# Design review: an antibody Fv against a core-binding (CB) domain-containing protein

The target is a Core-binding (CB) domain-containing protein; the sequence shown may be one domain of it.

Target sequence: MTNQKMAYAFEEAAEQCGYSIRTLKQHVADGNLAARYANTKGVIRREDLAEWLDSLPAESPEKYTPATITRDVG

The binder is an antibody Fv, a VH paired with a VL, and residues are numbered sequentially along each chain as shown.

Starting design: VH: QVQLVESGPALVKPTQTLTLTCSFSGFSLSESGTRISWIRQPPGKALEWLALILRSDLKQYSSSLKTRLTISKDTSKSQVVLTMTNMDPVDTATYYCARVSKLSSEGTWAIDLWGRGTLVTVSS VL: QPVLTQPPSASGTPGQRVTISCSGSSSNIGAYYVSWYQQVPGTAPKLLIYGNNERPSGVPDRFSGSKSATSASLAISGLQSEDEADYYCAARDVRRIFQNVFGGGTKLTVL

Predicted complex (target, then binder):
Amino acid sequence: MTNQKMAYAFEEAAEQCGYSIRTLKQHVADGNLAARYANTKGVIRREDLAEWLDSLPAESPEKYTPATITRDVG
Amino acid sequence: QVQLVESGPALVKPTQTLTLTCSFSGFSLSESGTRISWIRQPPGKALEWLALILRSDLKQYSSSLKTRLTISKDTSKSQVVLTMTNMDPVDTATYYCARVSKLSSEGTWAIDLWGRGTLVTVSS
Amino acid sequence: QPVLTQPPSASGTPGQRVTISCSGSSSNIGAYYVSWYQQVPGTAPKLLIYGNNERPSGVPDRFSGSKSATSASLAISGLQSEDEADYYCAARDVRRIFQNVFGGGTKLTVL
């Protein structure tokens, strides 16, 4: 039985979910996927990757247009 | 019992900052598949989505209002807080706190619980 | 302008079937399931339909929904006086996957 990691680097997350690193980084930039940083290298927590996958459309969109990023702003 | 209650009602002067608290019971934001959203409705007008916060602390805001909105949560108090700066009379509306839930394993999400709403009036 | 387009009003007499349309695009209704909300005047909205055509517990089966391509429809059969309300369609959008976009609402009058 393989132990699951608590968090993934972007390369590992791509392997786990079947999307490219570019796609994952775009969704982080768009505010759709949570990433965490202890330094300049980002990781994606296992549960945040799962939540993101659950939120994707069930039907293939004709064209994906990235949204403007909105994050904690004061 | 499961419910959401918005703070208020509120009377706010133009340029002031609005702070609304959503207190909820009977569920937890730490549960998978639960999100809190704010939606407003000016008198006699349509619903307008404002903001949403997830368990992960991920946040999204209305693109037209993003510079004026801040959403935060306090899971230990079962509260979500919306702050809106630089209020104007056009922001007079009923503000709703709402729960967004996953209603099927196929990723069907909907607003399955609405608060009663709170009237915010902005006038000099 | 609302992202989803609904007729501003609809009407019917008790016992009739009425439909309310909701028109969107490939980025919202074309990609995501549609939900419908009923708002009786002076009250908060409530969930009426989710997943295009699913009813939550307590919603009568005379309410039904459908979706085709980038449009959705709410049907109310056996119209009753208590169905007089505002009806809103909603869907998420692929550009901001957590944001709901709403229709402008349809005021249903029961004559």

Every structure and every effect on binding described here comes from computation, a reasonable guess at best, and none of it has been measured.

## 1. VL arginine 96 to lysine

The starting design is the first reference. This edit in CDR-L3 is predicted to leave the complex with the target unchanged, and the reference stays. Arg96 only grazes target Asn32, and Lys96 makes similarly light contact with target Asp30 and Asn32. Both side chains are long and positively charged, which probably explains why the exchange matters so little.

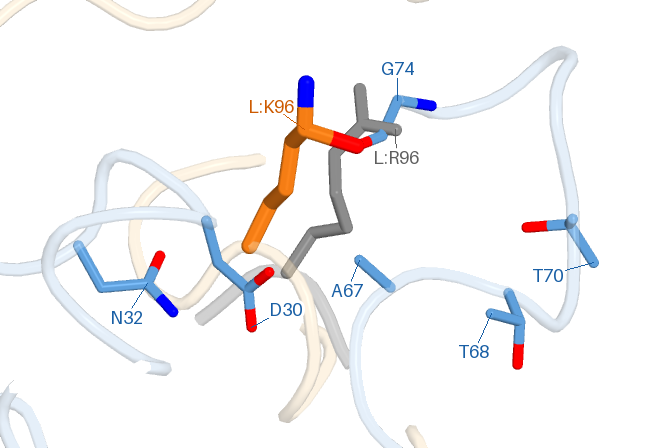
Close-up of VL arginine 96 to lysine near target Asp30 and Asn32, with the old side chain gray, the new one orange and the target's residues blue. Only one of the repeated predictions is pictured each time, with dashes for its possible hydrogen bonds; the text goes by what most predictions agree on, which may be fewer bonds.

## 2. VL glycine 30 to arginine

Relative to the reference, this CDR-L1 edit makes a binder that is predicted to be equivalent, so it is not carried forward. Gly30 has no side chain to offer and sits lightly against target Glu59. Arg30 reaches target Glu62, lying against it and forming a salt bridge. Meanwhile VH Arg55 loses its salt bridge with target Glu51 and its contact with target Glu47. The new charge pairing may simply be offset by the one lost.

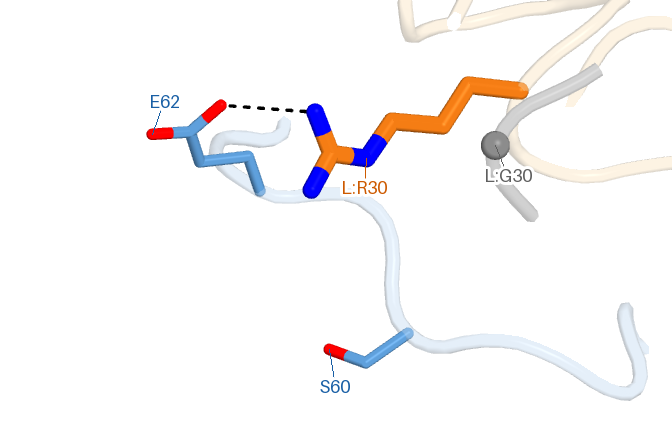
Close-up of VL glycine 30 to arginine, with target Ser60 and Glu62 drawn.

## 3. VH leucine 58 to methionine

The consequence of this CDR-H2 edit for complex formation is, by prediction, no difference, and the reference stays. Leu58 nestles against a target loop, touching Gly31, Asn32, Leu33 and Ala34. Met58 keeps only Asn32 and Leu33. Around it, VH Arg55 again loses its contacts with target Glu47 and Glu51, and the backbone of VH Ser56 lets go of target Arg36, while VL Arg96 gains a hydrogen bond to the backbone of target Asp30. Methionine is, like leucine, flexible and hydrophobic, which may be why the site tolerates it.

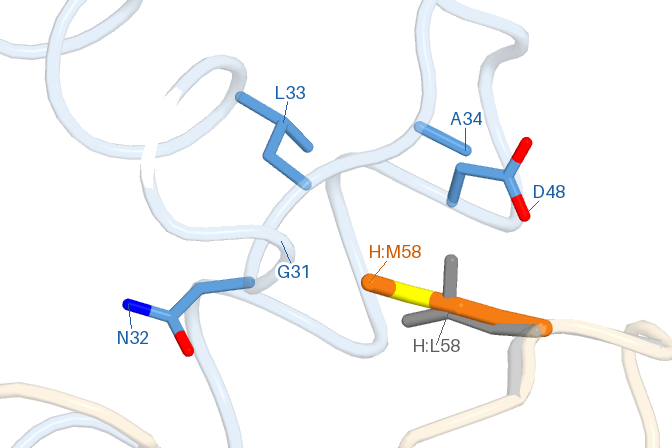
Close-up of VH leucine 58 to methionine, the old binder laid onto the new pose, with target Gly31, Asn32, Leu33, Ala34 and Asp48 drawn.

## 4. VL alanine 31 to valine

Predicted affinity following this CDR-L1 edit turns out unchanged, and the reference is kept. Ala31 lies lightly along target Pro57, Ala58 and Glu59. Val31 fills more space and settles against target Pro57, Glu59 and Pro61. Valine is only slightly larger and still uncharged, so the added contact is probably too modest to register.

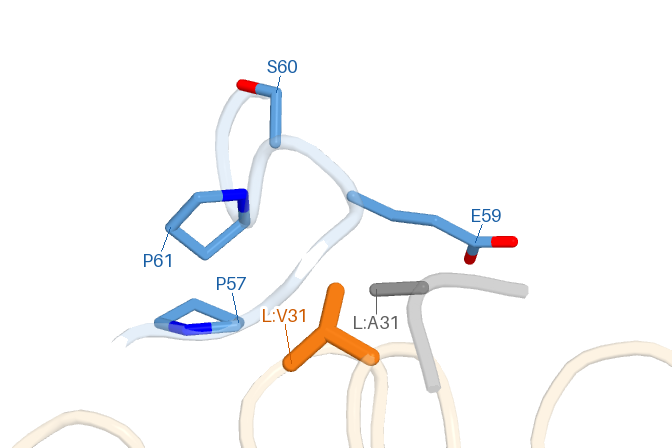
Close-up of VL alanine 31 to valine, with target Pro57, Glu59, Ser60 and Pro61 drawn.

## 5. VH arginine 35 to leucine with VL isoleucine 97 to leucine

This variant, with one edit in CDR-H1 and one in CDR-L3, is predicted to leave the complex unchanged, and it is not carried forward. Arg35 hydrogen-bonds to target Ser55; Leu35 has no lasting contact. At VL 97, leucine still rests against target Asn32 and Ser55 as isoleucine does, but the hydrogen bond from the residue's backbone to Asn32 is gone. The whole pose also shifts, and VL Arg92 loses its hydrogen bond to the backbone of Ser55, so the contacts cannot say what either edit does alone.

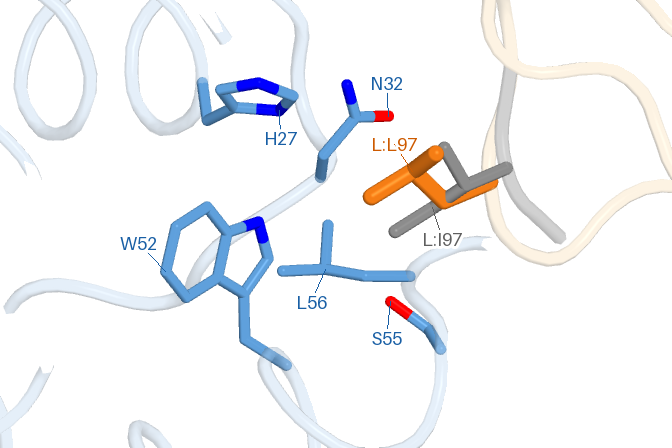
Close-up of VL isoleucine 97 to leucine, with target His27, Asn32, Trp52, Ser55 and Leu56 drawn.

## 6. VL asparagine 100 to threonine

Relative to the reference, this CDR-L3 edit makes the binder a better one by prediction, and it becomes the new reference. The contacts offer no explanation: neither Asn100 nor Thr100 has a steady contact with the target. An indirect effect through the loop is possible, but nothing here demonstrates one.

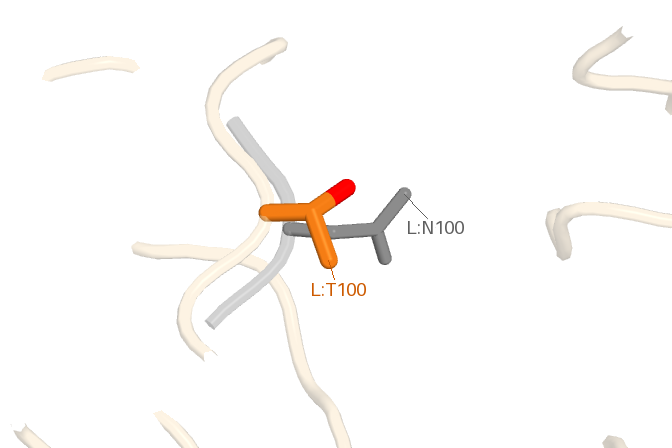
Close-up of VL asparagine 100 to threonine, where no target residue is close enough to be drawn.

## 7. VH leucine 54 to phenylalanine with VH leucine 58 to isoleucine

For this pair of CDR-H2 edits, the predicted consequence for complex formation is a large loss, and the reference stays. In the reference, Leu54 rests against target Glu51 and Leu58 against target Gly31, Asn32, Leu33 and Ala34. The model cannot place the variant reliably on the target, so there are no new contacts to compare. Both replacements are hydrophobic, so the loss is not a matter of polarity; altered side-chain shape is a plausible cause, but the two edits cannot be separated.

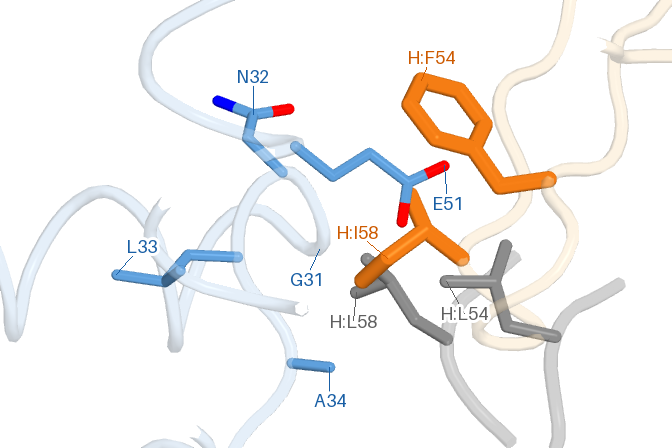
Close-up of VH leucine 58 to isoleucine and leucine 54 to phenylalanine, with target Gly31, Asn32, Leu33, Ala34 and Glu51 drawn.

## 8. VL alanine 31 to aspartate

Predicted affinity following this CDR-L1 edit turns out far lower, and the reference is kept. Ala31 sits against target Pro57 and Pro61, with target Glu59 close by. With Asp31 the model no longer finds a dependable placement, so its contacts are unknown. The likely problem is charge: an acid here faces prolines that cannot pair with it and a glutamate that would repel it.

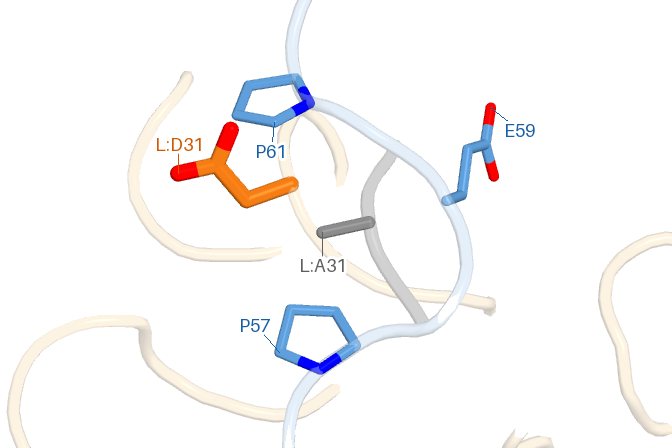
Close-up of VL alanine 31 to aspartate, with target Pro57, Glu59 and Pro61 drawn.

## 9. VH tryptophan 109 to leucine

This CDR-H3 edit is predicted to destabilize the complex with the target, and it is not carried forward. The side chain of Trp109 hydrogen-bonds to the backbone of target Asp54, whereas Leu109 merely brushes target Ser55. Elsewhere, VH Arg55 gains salt bridges with target Glu47 and Asp48 but also comes near the like-charged target Arg45, and the backbone of VL Arg95 loses a hydrogen bond to target Asn32. Leucine is neither aromatic nor able to hydrogen-bond through its side chain, which may be what costs the variant.

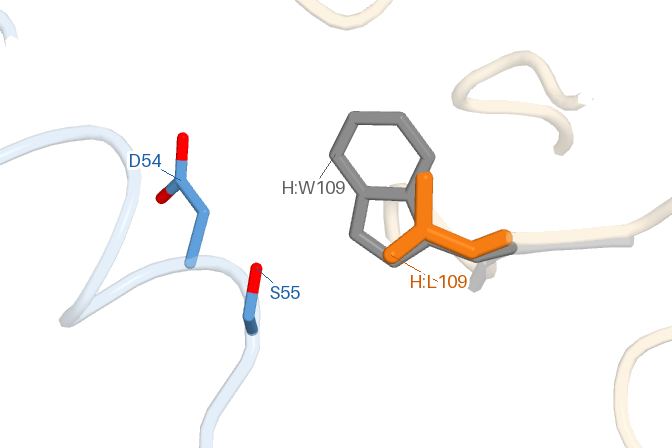
Close-up of VH tryptophan 109 to leucine, with target Asp54 and Ser55 drawn.

## 10. VH leucine 58 to glutamate with VL serine 26 to glutamate

Relative to the reference, this pair, in CDR-H2 and CDR-L1, makes a binder that is predicted to be poorer, and the reference stays. Leu58 gives up its contacts with target Gly31, Asn32, Leu33 and Ala34, and Glu58 ends up near target Asp48. Ser26, which lightly meets target Pro61 and Glu62, becomes a glutamate close to that same Glu62. VH Ser56 gains a hydrogen bond to Asp48 but loses its backbone hydrogen bond to target Arg36. Both new acids face acids, so repulsion is the natural suspicion, though the share of each edit is unknown.

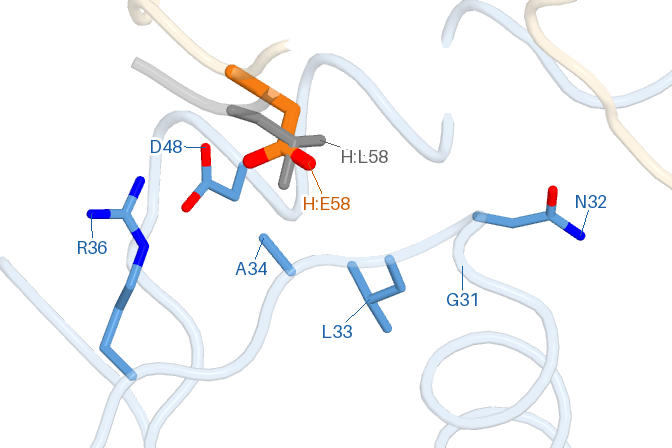
Close-up of VH leucine 58 to glutamate, with target Gly31, Asn32, Leu33, Ala34, Arg36 and Asp48 drawn.

## 11. VL phenylalanine 98 to histidine

The predicted consequence of this CDR-L3 edit for complex formation is a gain, and the variant becomes the new reference. Phe98 lies against target Asn32 and Ser55. His98 keeps the contact with Asn32, gives up Ser55, and adds a side-chain hydrogen bond to the backbone of Asn32. There are losses elsewhere, including VH Leu54 against target Glu51. Histidine is aromatic like phenylalanine but also polar, which probably suits a polar neighbor better.

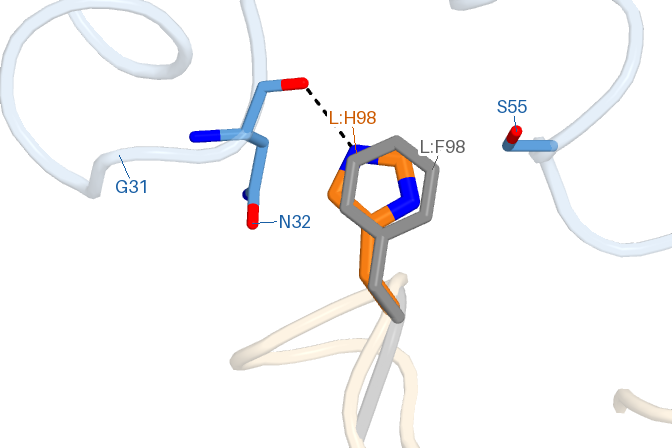
Close-up of VL phenylalanine 98 to histidine, with target Gly31, Asn32 and Ser55 drawn.

## 12. VH leucine 58 to tyrosine with VL tyrosine 33 to asparagine

Predicted affinity following these edits, in CDR-H2 and CDR-L1, turns out lower, and the reference is kept. Tyr58 gains a side-chain hydrogen bond to the backbone of target Gly31 and stays against Gly31, Leu33 and Ala34, but leaves Asn32. Asn33 loses the contact that Tyr33 has with target Ala58. The salt bridges from VH Arg35 and Arg55 to target Glu51 also disappear. Asparagine is smaller and more polar than tyrosine, a poor match for an alanine, but the loss cannot be assigned to either edit.

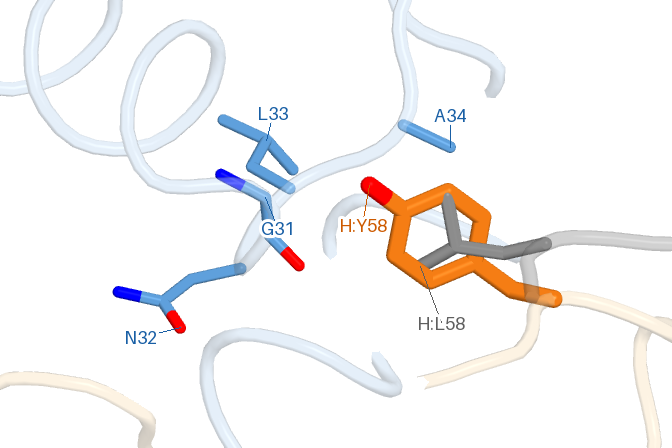
Close-up of VH leucine 58 to tyrosine, with target Gly31, Asn32, Leu33 and Ala34 drawn.

## 13. VL isoleucine 97 to valine

This CDR-L3 edit is predicted to destabilize the complex, and it is not carried forward. Ile97 touches target Asn32 and Ser55, and its backbone hydrogen-bonds to Asn32. Val97 keeps that hydrogen bond and the contact with Asn32 but no longer meets Ser55. The salt bridge between VH Arg35 and target Glu51 is lost as well. Valine is the smaller side chain, so a poorly filled contact is a reasonable inference.

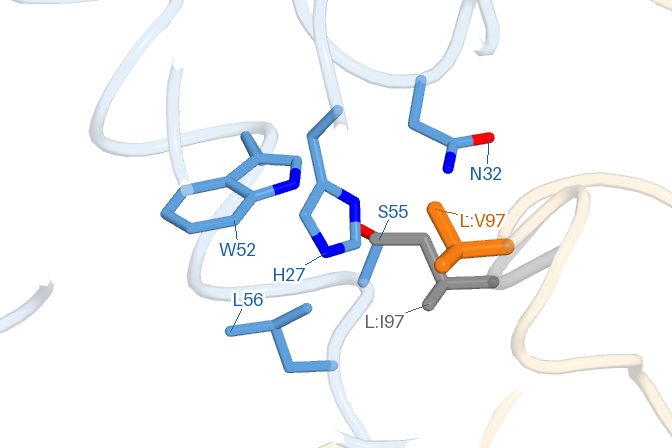
Close-up of VL isoleucine 97 to valine, with target His27, Asn32, Trp52, Ser55 and Leu56 drawn.

## 14. VH arginine 55 to phenylalanine with VL serine 26 to leucine

Relative to the reference, this pair, in CDR-H2 and CDR-L1, makes the binder a poorer one by prediction, and the reference stays. Arg55 forms a salt bridge with target Glu51 and lies along target Glu47; Phe55 only leans against Glu51. On the VL side, Ser26 touches target Tyr64, while Leu26 moves to target Glu62. An uncharged ring cannot replace arginine's attraction to an acid, a likely part of the loss, though the leucine may contribute.

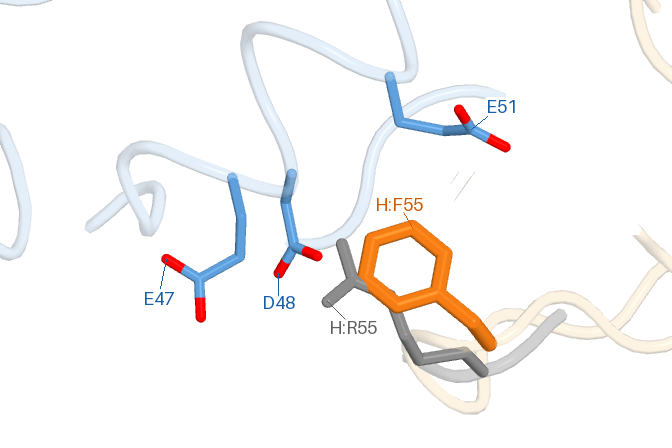
Close-up of VH arginine 55 to phenylalanine, with target Glu47, Asp48 and Glu51 drawn.

## 15. VH tryptophan 109 to tyrosine with VL glutamine 99 to alanine

The predicted consequence of this pair, in CDR-H3 and CDR-L3, is a gain, and the variant becomes the new reference. The contacts do not explain it. Tyr109 sits lightly near target Glu51, Asp54 and Ser55, without the hydrogen bond that Trp109 makes to the backbone of Asp54. VL residue 99 has no steady target contact before or after. Tyrosine does remain aromatic and polar, but the improvement belongs to the pair until the edits are tested apart.

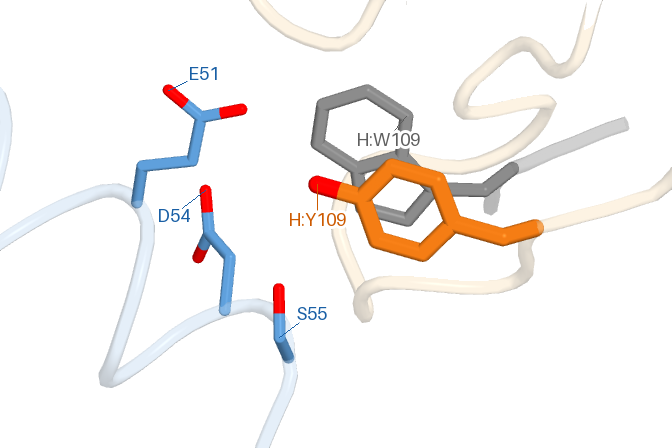
Close-up of VH tryptophan 109 to tyrosine, with target Glu51, Asp54 and Ser55 drawn.

## 16. VH arginine 55 to tyrosine with VH leucine 58 to tyrosine

Predicted affinity following these two CDR-H2 edits turns out far lower, and the reference is kept. Arg55 holds a salt bridge with target Glu51, and Leu58 covers target Gly31, Asn32, Leu33 and Ala34. The model offers no trustworthy placement for the variant, so the fate of those contacts is unknown. Losing arginine's positive charge opposite Glu51 is a plausible contributor, but the edits are not separable.

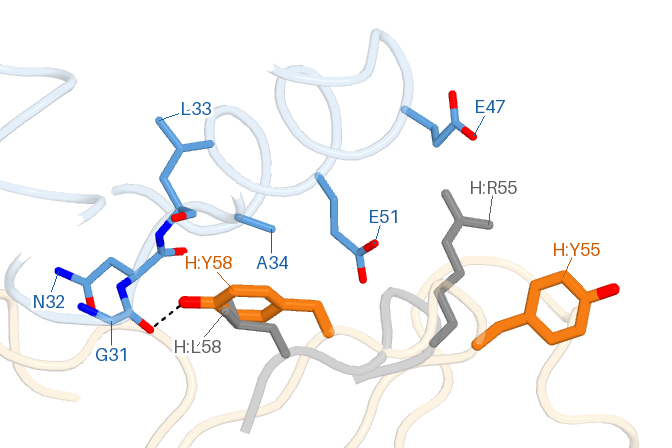
Close-up of VH leucine 58 to tyrosine and arginine 55 to tyrosine, with target Gly31, Asn32, Leu33, Ala34, Glu47 and Glu51 drawn.

## 17. VH serine 56 to valine

This CDR-H2 edit is predicted to destabilize the complex, and it is not carried forward. The backbone of Ser56 hydrogen-bonds to target Arg36. In the variant that bond is gone and Val56 lies against target Asp48. VH Arg55 gains a salt bridge with target Glu47, evidently without making up the difference. A hydrophobic side chain beside a charged aspartate is a poor match, which may account for the loss.

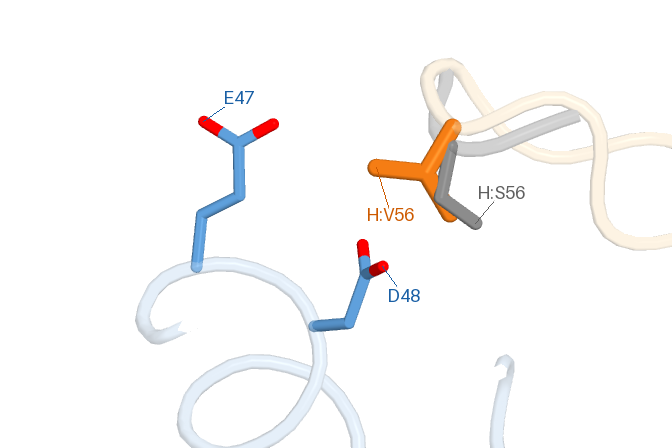
Close-up of VH serine 56 to valine, the old binder laid onto the new pose, with target Glu47 and Asp48 drawn.

## 18. VH leucine 54 to arginine

Relative to the reference, this CDR-H2 edit makes a binder that is predicted to be much poorer, and the reference stays. Leu54 has only light contact with target Glu51, and the variant cannot be placed with any confidence. The contacts do not explain the size of the loss; a positive charge near a glutamate might even have been expected to help.

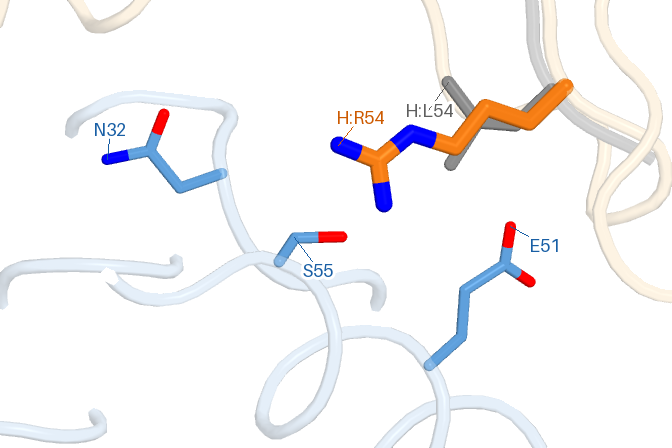
Close-up of VH leucine 54 to arginine, the variant laid onto the reference's pose, with target Asn32, Glu51 and Ser55 drawn.

## The final design

The best design overall is the variant with VH Tyr109 and VL Ala99, which also carries VL Thr100 and VL His98. It is predicted to bind far better than the starting design, with moderate confidence in its modelled interface.

Final design: VH: QVQLVESGPALVKPTQTLTLTCSFSGFSLSESGTRISWIRQPPGKALEWLALILRSDLKQYSSSLKTRLTISKDTSKSQVVLTMTNMDPVDTATYYCARVSKLSSEGTYAIDLWGRGTLVTVSS VL: QPVLTQPPSASGTPGQRVTISCSGSSSNIGAYYVSWYQQVPGTAPKLLIYGNNERPSGVPDRFSGSKSATSASLAISGLQSEDEADYYCAARDVRRIHATVFGGGTKLTVL

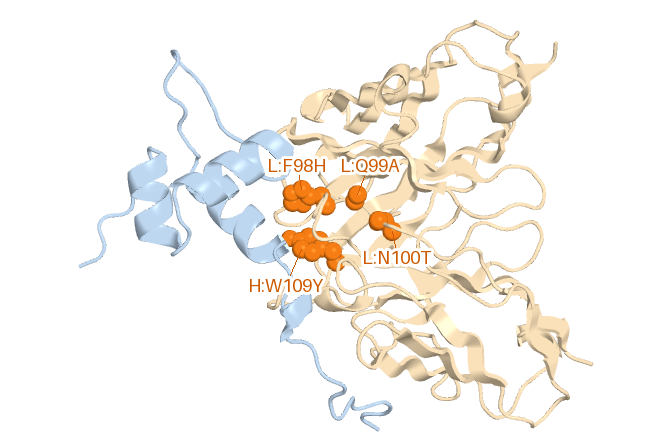
The whole final complex, target pale blue and binder pale orange, with the side chains that differ from the start shown as orange spheres.

## What this target wants from a binder

The predictions favor a binder that brings positive charge to the target's acidic helix and a compact hydrophobic contact to the loop beside it. In the final model, VH Arg35 and Arg55 pair with target Glu51, and VH Lys102 with Asp54. At VH 55, both aromatic replacements fare worse, though always alongside another edit. Arg35 is less clear, since its one replacement comes in a variant predicted to be equivalent.

VH 58 meets the loop from Gly31 to Ala34 and is best kept as leucine, with methionine a tolerated alternative. Isoleucine, glutamate and tyrosine all appear in losing variants, but never alone. Next to it, VH 54 favors leucine: arginine alone is strongly disfavored, and phenylalanine is suspect only as part of a pair. VH 56 favors serine over valine.

On the VL side, position 97 wants a side chain that fills the space against target Asn32 and Ser55. Isoleucine does this, valine falls short, and leucine is acceptable in the one pair that includes it. Position 98 favors histidine, aromatic and polar, over phenylalanine. Position 31, beside target Pro57, wants something small and uncharged: alanine and valine serve equally, and aspartate is strongly disfavored. Position 96 accepts either arginine or lysine.

Two preferences lack a contact-based explanation. Threonine is favored over asparagine at VL 100, and tyrosine at VH 109 is favored together with alanine at VL 99. Leucine at VH 109 is disfavored.

Above all, the predictions advise against adding acids to a surface already lined with Glu47, Asp48, Glu51, Asp54 and Glu59. They also caution that a new contact is not a gain in itself: the salt bridge from arginine at VL 30 brings no predicted benefit. VL Tyr32, VL Arg92 and VH Gln60 make hydrogen bonds in the final model but are never varied, so keeping them is prudent rather than proven.